# Fitting an antibody to a charged loop on a DUF504 protein

How does an antibody hold a surface where charges, exposed backbone and greasy side chains sit side by side? That is the problem posed by this site on an archaeal DUF504 domain-containing protein. One loop carries arginine and aspartate around a run of glycine, alanine and proline, with leucines and more arginines nearby.

The structures and binding effects described here are all computed, not measured.

Target sequence: MKNPKTARDTLLKIFWVMGSLSDVIIEILHRGAPGDVKRIRGEDIRRVGKHWLETYSSSDIPYHRVLRIYYKGKLVFSRLKDDIVVDINELLRKDSEDP

Starting antibody Fv: VH: EVQLVESGGGLVQPGGSLRLSCAASGFDFIIHYMNWVRQAPGKGLEWVGEISPLPDFGTTHYAESVKGRFTISRDDSKNSLYLQMNSLKTEDTAVYYCARATSGITYSGGKITVRAPWGQGTTVTVSS VL: DIVMTQTPLSLSVTPGQPASISCKSSQSLLDSDGRIYLNWVLQKPGQSPQRLIYEASKRDSGVPDRFSGSGSGTDFTLKISRVEAEDVGVYYCMQILDLMTFGQGTKLEIK

Predicted structure:
């Protein structure tokens, strides 16, 4: 049982267990936007690729620009060391036990 | 609250060197693009350069007027931005500001506050 | 390099009268994210710059509603519906889409 440590592994884990990224919000580094971040909804992600996230609405996003990932409003990945991150495996275990 | 405090200015002769500092507080400095901007006496604002945050590899860009002479660096453990100025010219005489170009949003006392504050600046004078 | 051009470079206005400042960019400041990367900054005499307007039309907190920004693409306008004595200073437009560049500034004075 492997805890995802990277943005890519976190997104892949959610996709494989739940079949979609619709409950995901991703904050990416985006020069000039408020807070130098932009929020991407999981619905805008076409593919979790090998080197980048492919989106429907904008340019491909390299994984090193992903700052935070939220699943159902809970922070599950962060590059900021002071953030409190919830274990994605525990959240997905509960959700995958549905009828 | 967001604060930016510049220091290290002074009088220096042409050809000399000077190192400016900017102490940042009240925001997540390590994820922000940081800039130096200057204003010569009686003149307008002039962008000097930018340094990207570590997730964007700390890449630097400079105005042509300072390229090769000025170096921007940051120390994220100290929330500090630096400007190393070498081979100074009289044209470099200015007030130097550090700046975050982007909005911060704060919530305090039931109000949403949208700000992009500037520091007070530090004065560099290059003259014989 | 995005060039920012302001007109006029100087304004002298009777108190209570409107003022209008134009800013043009050499390329569109509208990004694919739908945001317009244009700010207006005021530098009052003896003070540091302070931002008034971001995203072309949005006021910073505490900025009076007599200030309004408009425009998209390459043509932008800052309007002051009724100029007050405290509004004196130099107004700059600035872009933050690609690095950072400023217009030349517009000095506003009271007649």
């Amino acid at each position: 049982m492997k805890n995802p440590k990277t943005a890519r592994d976190t997104l892949l884990k959610i996709f494989w267990v739940m079949g979609s990224l619709s409950d995901v919000i991703i904050e990416i580094l985006h020069r000039g936007a408020p807070g130098d971040v932009k929020r991407i909804r999981g619905e805008d992600i076409r593919r979790v690729g090998k080197h980048w996230l492919e989106t429907y609405s904008s340019s491909d996003i390299p994984y090193h620009r992903v700052l935070r990932i939220y699943y159902k409003g809970k922070l599950v990945f962060s590059r900021l060391k002071d953030d409190i991150v919830v274990d994605i495996n525990e959240l997905l275990r509960k959700d995958s036990e549905d009828p | 609250e967001v604060q930016l405090v510049e220091s290290g200015g002074g009088l220096v002769q042409p050809g000399g060197s000077l190192r400016l500092s900017c102490a940042a507080s009240g925001f997540d400095f390590i994820i922000h693009y940081m800039n130096w901007v200057r204003q010569a006496p009686g003149k307008g604002l002039e962008w000097v350069g930018e340094i990207s945050p570590l997730p964007d590899f700390g890449t630097t860009h400079y105005a042509e007027s300072v390229k090769g002479r000025f170096t921007i660096s940051r120390d994220d453990s100290k929330n500090s931005l630096y400007l190393q100025m070498n081979s100074l010219k009289t044209e470099d005489t200015a007030v130097y500001y550090c700046a975050r170009a982007t909005s911060g949003i704060t919530y305090s006392g039931g109000k949403i506050t949208v700000r992009a504050p500037w520091g007070q600046g530090t004065t560099v004078t290059v003259s014989s | 390099d995005i060039v920012m051009t302001q007109t006029p470079l100087s304004l002298s206005v009777t108190p209570g009268q409107p003022a209008s400042i134009s800013c043009k960019s050499s390329q569109s400041l509208l990004d694919s994210d739908g945001r317009i990367y244009l700010n207006w900054v005021l530098q009052k005499p003896g003070q540091s710059p302070q931002r008034l307007i971001y995203e072309a039309s949005k006021r910073d907190s505490g900025v009076p509603d007599r200030f309004s920004g408009s425009g998209s693409g390459t043509d932008f306008t800052l309007k002051i519906s009724r100029v007050e004595a405290e509004d004196v200073g130099v107004y700059y437009c600035m872009q933050i889409l690609d690095l950072m560049t400023f217009g030349q500034g517009t000095k506003l004075e009271i007649k």

Numbering runs sequentially along each chain and follows no antibody scheme. Antibody residues are marked heavy or light. Each trial is compared with the baseline, the best design up to that point.

## 1. What does light L99P do in CDR-L3?

Predicted binding is essentially unchanged, and the baseline stays. Light L99 hydrogen-bonds to target R31 through its backbone, and proline does the same, which may explain why the side chain matters little. Elsewhere, heavy S103 loses contact with target P34 at no apparent cost.

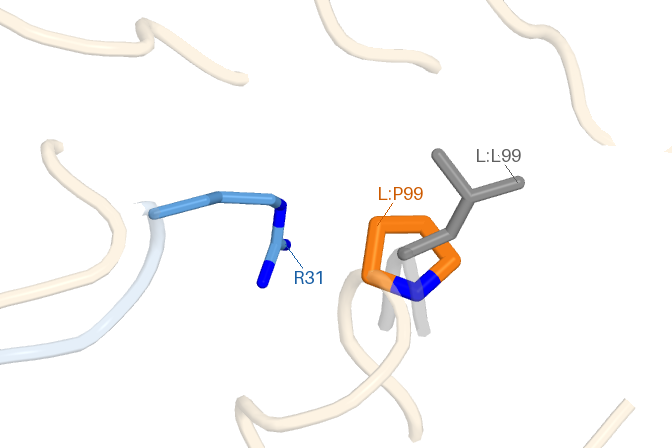
Light L99P beside target R31, with the old side chain in gray, the new one in orange and the target in blue. Each close-up shows one of several predicted models, with close polar atoms joined by dashes; the text counts only contacts that most of the models share.

## 2. How do heavy F57E and light Y37F fare together?

The pair is predicted to bind worse and is dropped. In the baseline, heavy F57 in CDR-H2 lies against target H64, while light Y37 in CDR-L1 hydrogen-bonds to target H30 and covers G32 and A33. The variant cannot be placed reliably. Losing either the heavy-chain ring or the light-chain hydroxyl could be responsible.

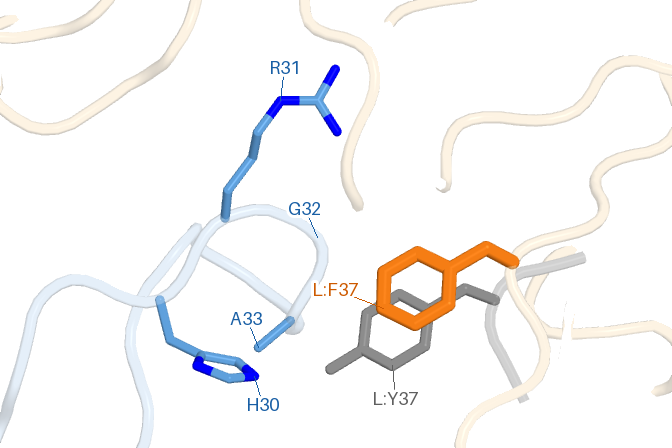
Light Y37F with target H30, R31, G32 and A33.

## 3. What about heavy D56N with heavy S103T?

Computed binding goes down, so neither edit is kept. Heavy D56 in CDR-H2 contacts target L29 and forms a salt bridge with target R65, which neutral asparagine cannot reproduce. Heavy S103 in CDR-H3 meets target P34 and bonds backbone to backbone with target G35, where an extra methyl might crowd the fit. Both explanations are tentative because the variant's position is uncertain.

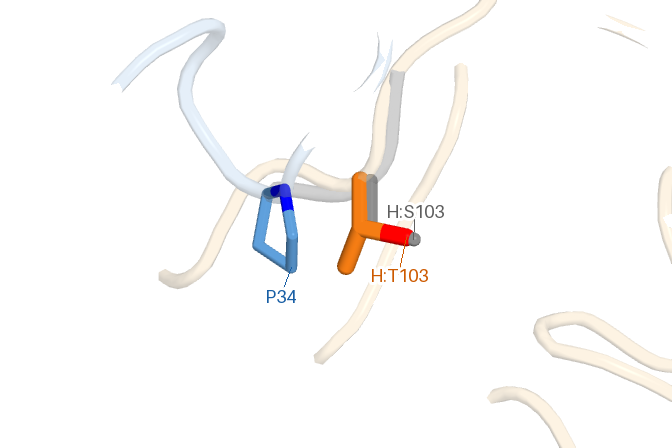
Heavy S103T next to target P34.

## 4. What happens with heavy P55L?

Predicted affinity is much higher, and this becomes the baseline. The CDR-H2 proline rests on target L67, with a backbone hydrogen bond to target H64. Leucine instead lies against target R79 and directs its backbone bond there. Neighboring heavy D56 leaves target L29, hydrogen-bonds to H64 and settles against R65.

Removing proline's ring plausibly lets the loop find a better fit, so the gain may reflect backbone freedom as well as the new side chain.

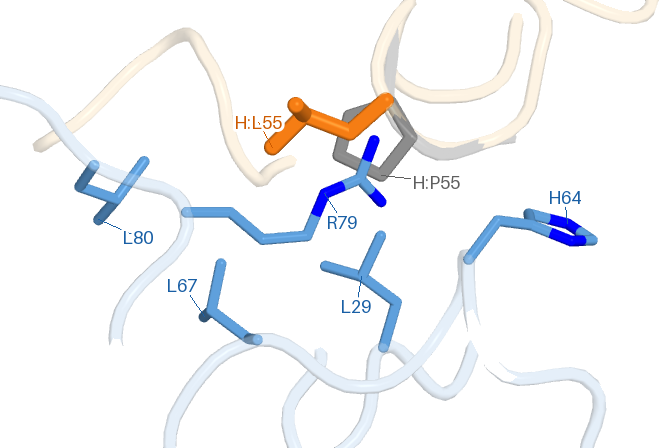
Heavy P55L among target L29, H64, L67, R79 and L80.

## 5. What is the effect of heavy Y33F?

Predicted binding stays about the same, and tyrosine is retained. At this CDR-H1 position, both rings press against target R31 and D36, and both residues hydrogen-bond to that aspartate through their backbone. The hydroxyl therefore looks dispensable.

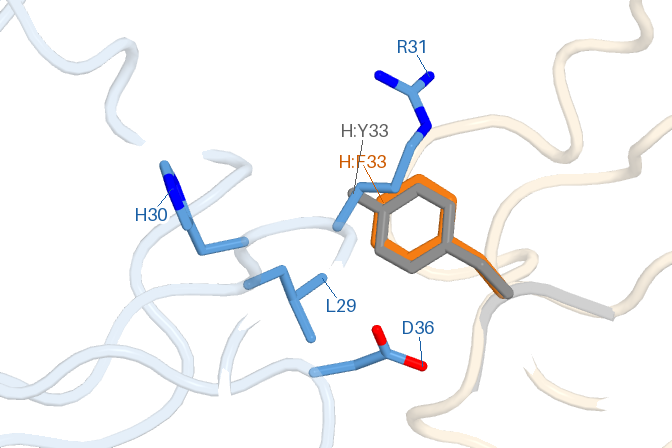
Heavy Y33F with target L29, H30, R31 and D36.

## 6. Where do heavy H32S and heavy V114Y lead?

This variant is expected to be a stronger binder, and both edits carry forward. In CDR-H1, serine gives up histidine's contact with target G35 and its hydrogen bond to target D36, which it now only grazes. In CDR-H3, tyrosine reaches target P34, where valine has no lasting contact.

Heavy R100 also gains a salt bridge to target D36, and heavy I31 reaches target L29. The smaller serine may make room for the arginine, and aromatic rings sit well on proline, but the trial cannot divide the credit.

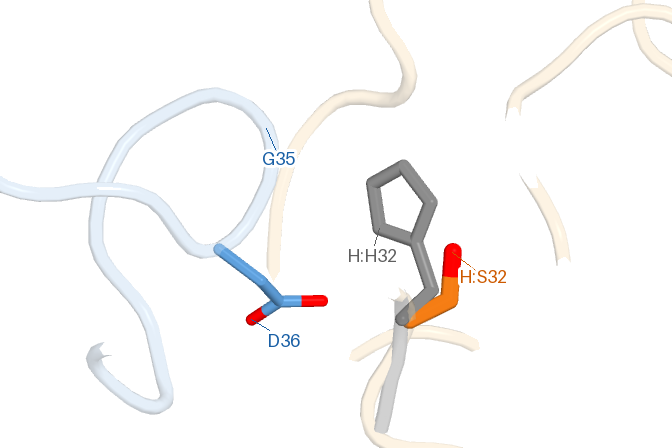
Heavy H32S beside target G35 and D36.

## 7. Does light S32D make a difference?

Computed binding holds roughly level, and the edit is set aside. The CDR-L1 serine only brushes target K38, S57 and S58, whereas aspartate forms a salt bridge with that lysine and rests against target S58. The cost of pulling water away from the charges may cancel their attraction.

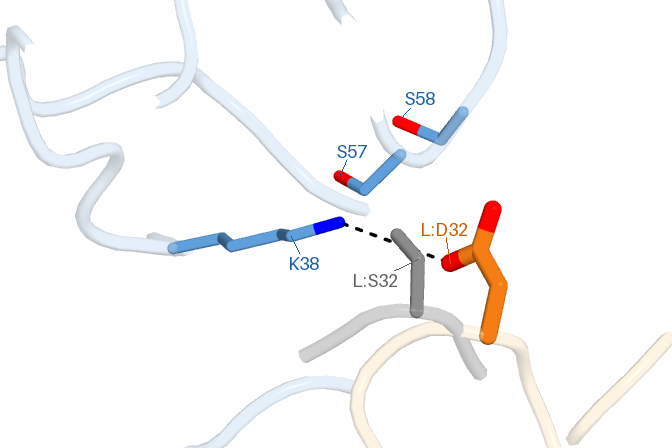
Light S32D near target K38, S57 and S58.

## 8. What comes of heavy L55D plus light I96Q?

Predicted affinity is far lower, and the baseline stands. Aspartate loses leucine's packing and backbone bond with target R79, keeping only faint contact with target L29, H64 and R79. In CDR-L3, glutamine meets target G32 just as isoleucine does. The contacts point toward the heavy-chain edit, perhaps because a short, charged side chain suits these leucine-rich surroundings poorly, though neither edit is tested alone.

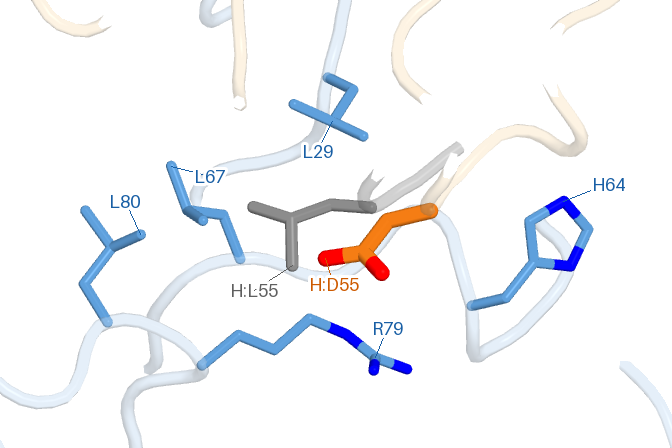
Heavy L55D among target L29, H64, L67, R79 and L80.

## 9. How does the design respond to light D31R and light L97I?

Predicted binding is about unchanged, so neither edit stays. In CDR-L1, aspartate's hydrogen bond to target H30 gives way to one from arginine to the backbone of target R31. Light D33 picks up the bond to target H30, which may compensate. At light position 97 in CDR-L3, leucine and isoleucine both merely skim target R31.

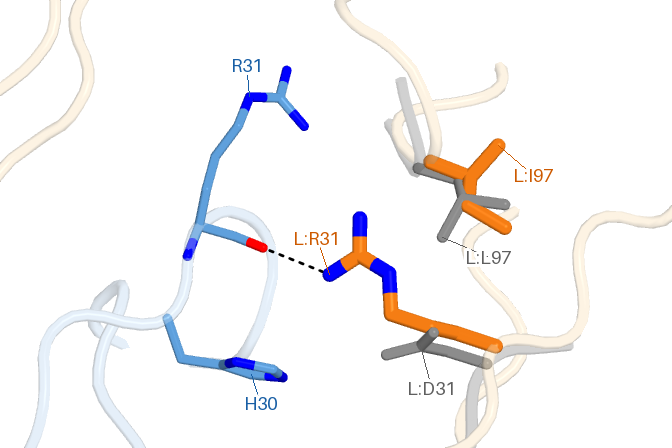
Light D31R and light L97I near target H30 and R31, with the old binder overlaid on the new pose.

## 10. What follows from heavy D56Y and light R35V?

Computed binding goes down sharply, and the pair is discarded. Tyrosine trades aspartate's hydrogen bond to target H64 for bonds to the backbone of target L29 and R65. In CDR-L1, valine keeps arginine's contact with target P34.

Elsewhere, heavy I31 loses target L67, and heavy Y33 loses both its packing and its backbone bond with target D36. The bulky new ring may make its contacts at the expense of CDR-H1, although the light-chain edit could contribute too.

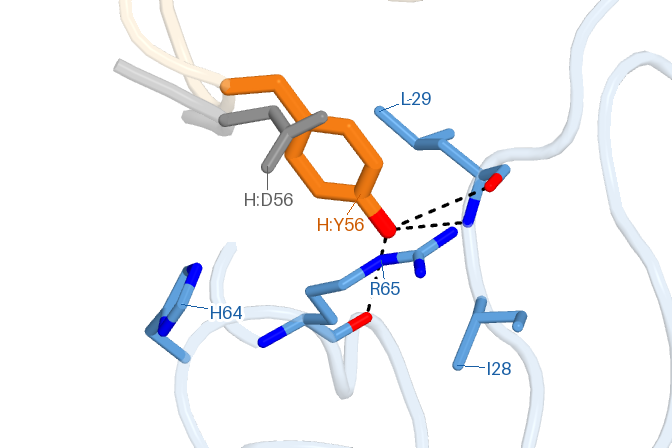
Heavy D56Y with target I28, L29, H64 and R65.

## 11. What do heavy Y33S and heavy L55K do together?

The variant is predicted to bind far worse and goes no further. Serine removes the ring that lies against target R31 and D36. Lysine brings a positive charge to where leucine meets target R79, inviting repulsion. Either could hurt, but there is no dependable model of the new contacts.

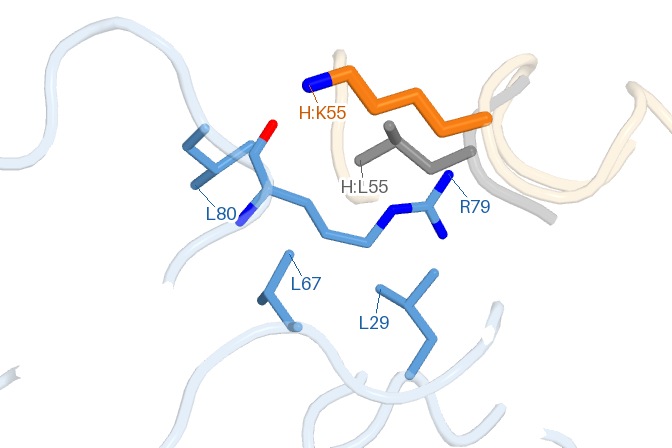
Heavy L55K, overlaid on the earlier design's pose, with target L29, L67, R79 and L80.

## 12. How about heavy I31D with heavy Y33E?

Predicted binding is greatly reduced, leaving the baseline in place. Heavy I31 nestles among target L29, L67 and L80, an oily setting for a carboxylate. Glutamate replaces the heavy Y33 ring with a negative charge near target D36. Both CDR-H1 edits look chemically mismatched, an inference drawn from the baseline because the variant has no clear binding arrangement.

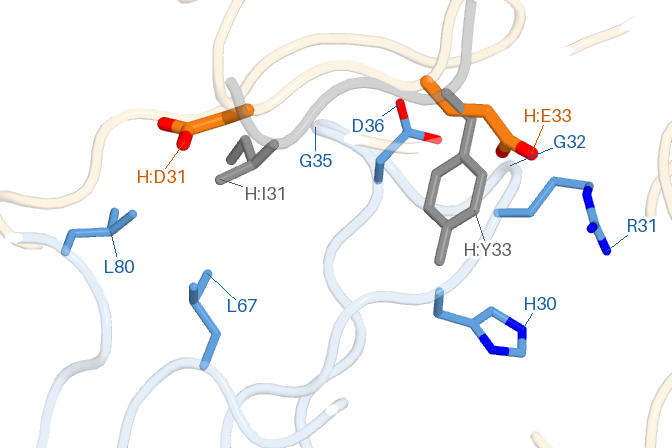
Heavy I31D and heavy Y33E, overlaid on the earlier design's pose, with target H30, R31, G32, G35, D36, L67 and L80.

## 13. What changes with heavy Y114F and light S32T?

Predicted affinity is much the same, and the edits are not adopted. Phenylalanine lacks tyrosine's steady contact with target P34. Threonine grazes target K38, as serine does, but no longer brushes target S57 and S58. Unless the edits offset each other, these contacts appear to contribute little.

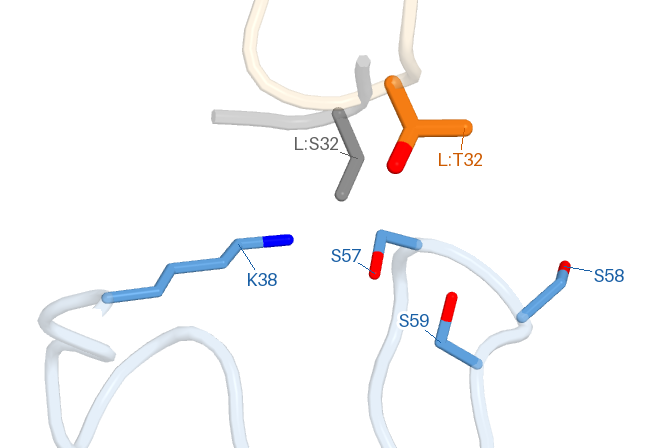
Light S32T near target K38, S57, S58 and S59.

## 14. What does heavy Y33R do on its own?

This design is expected to be a much weaker binder, so tyrosine stays. Arginine replaces the ring lying against target R31 and D36, and might repel the target's own arginine. The resulting complex is too uncertain to read. Still, phenylalanine is tolerated here while variants carrying serine, glutamate or arginine fare badly, which suggests that the aromatic ring is what matters.

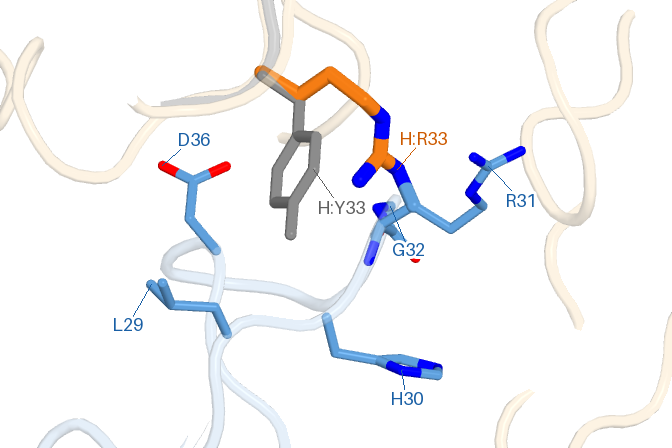
Heavy Y33R with target L29, H30, R31, G32 and D36.

## 15. How do heavy D56H and heavy R100Y compare with the baseline?

Predicted affinity is much lower, and both edits are dropped. Histidine touches target L29 in place of aspartate's contacts with target H64 and R65. In CDR-H3, tyrosine forfeits arginine's salt bridge to target D36 and only skirts G35 and D36. Heavy T102 also loses contact with target D36. Polar interactions disappear at both edited sites, so either could account for the decline.

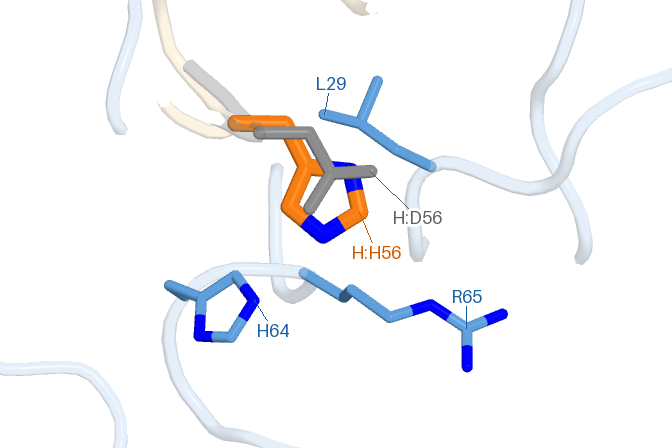
Heavy D56H beside target L29, H64 and R65.

## 16. What results from heavy T102G and light D98Q?

Predicted binding is improved, and both edits join the baseline. The CDR-H3 threonine lies against target G32, A33 and D36 and hydrogen-bonds to the backbone of the first two, while glycine hardly reaches them. In CDR-L3, glutamine makes a glancing contact with target R31, where aspartate has no steady partner.

These contacts do not explain the gain. Glycine might let the loop relax, but neither edit is isolated.

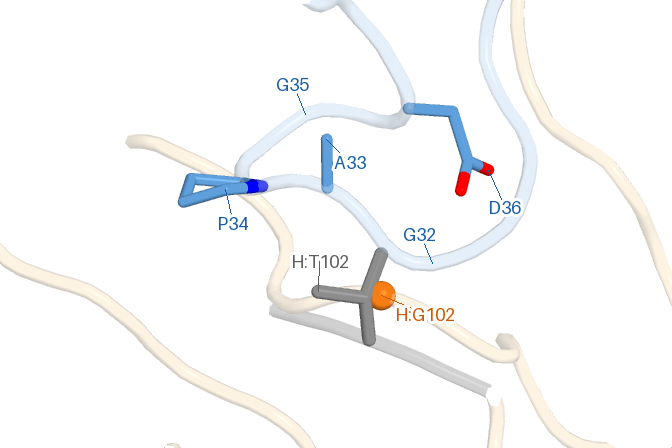
Heavy T102G along target G32, A33, P34, G35 and D36.

## What this target wants from a binder

The best design carries heavy H32S, P55L, T102G and V114Y, plus light D98Q. It is predicted to bind far better than the start, and its interface is modelled with confidence.

Final sequence: VH: EVQLVESGGGLVQPGGSLRLSCAASGFDFIISYMNWVRQAPGKGLEWVGEISPLLDFGTTHYAESVKGRFTISRDDSKNSLYLQMNSLKTEDTAVYYCARAGSGITYSGGKITYRAPWGQGTTVTVSS VL: DIVMTQTPLSLSVTPGQPASISCKSSQSLLDSDGRIYLNWVLQKPGQSPQRLIYEASKRDSGVPDRFSGSGSGTDFTLKISRVEAEDVGVYYCMQILQLMTFGQGTKLEIK

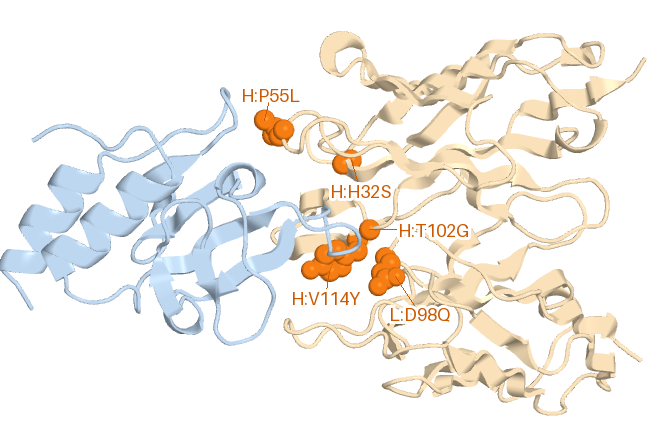
The whole final complex, with the target in pale blue, the binder in pale orange and side chains that differ from the start as orange spheres.

The predictions favor a nonpolar heavy-chain core. The clearest evidence supports an aromatic ring at heavy 33, against target R31 and D36, and leucine at heavy 55, against target R79. Contacts and a paired edit also support isoleucine at heavy 31, among the target's leucines.

Around that core, they favor matched polar partners: heavy D56 with target H64 and R65, and heavy R100 with target D36. Every variant replacing either is predicted to bind worse, though always with a second edit present. Heavy E50 pairs with target R31 but is never varied. Heavy F57 and light Y37, tested only together, look worth keeping.

Small residues at heavy 32 and 102 appear to suit the target's glycine-rich loop, although each arrives with a partner edit. Light 31, 32, 97 and 99 tolerate the substitutions tried, and even a new salt bridge there brings no clear predicted gain.

The predictions argue against charged side chains at heavy 31, 33 and 55, against removing the ring at heavy 33, and against trading the charges at heavy 56 and 100 for rings.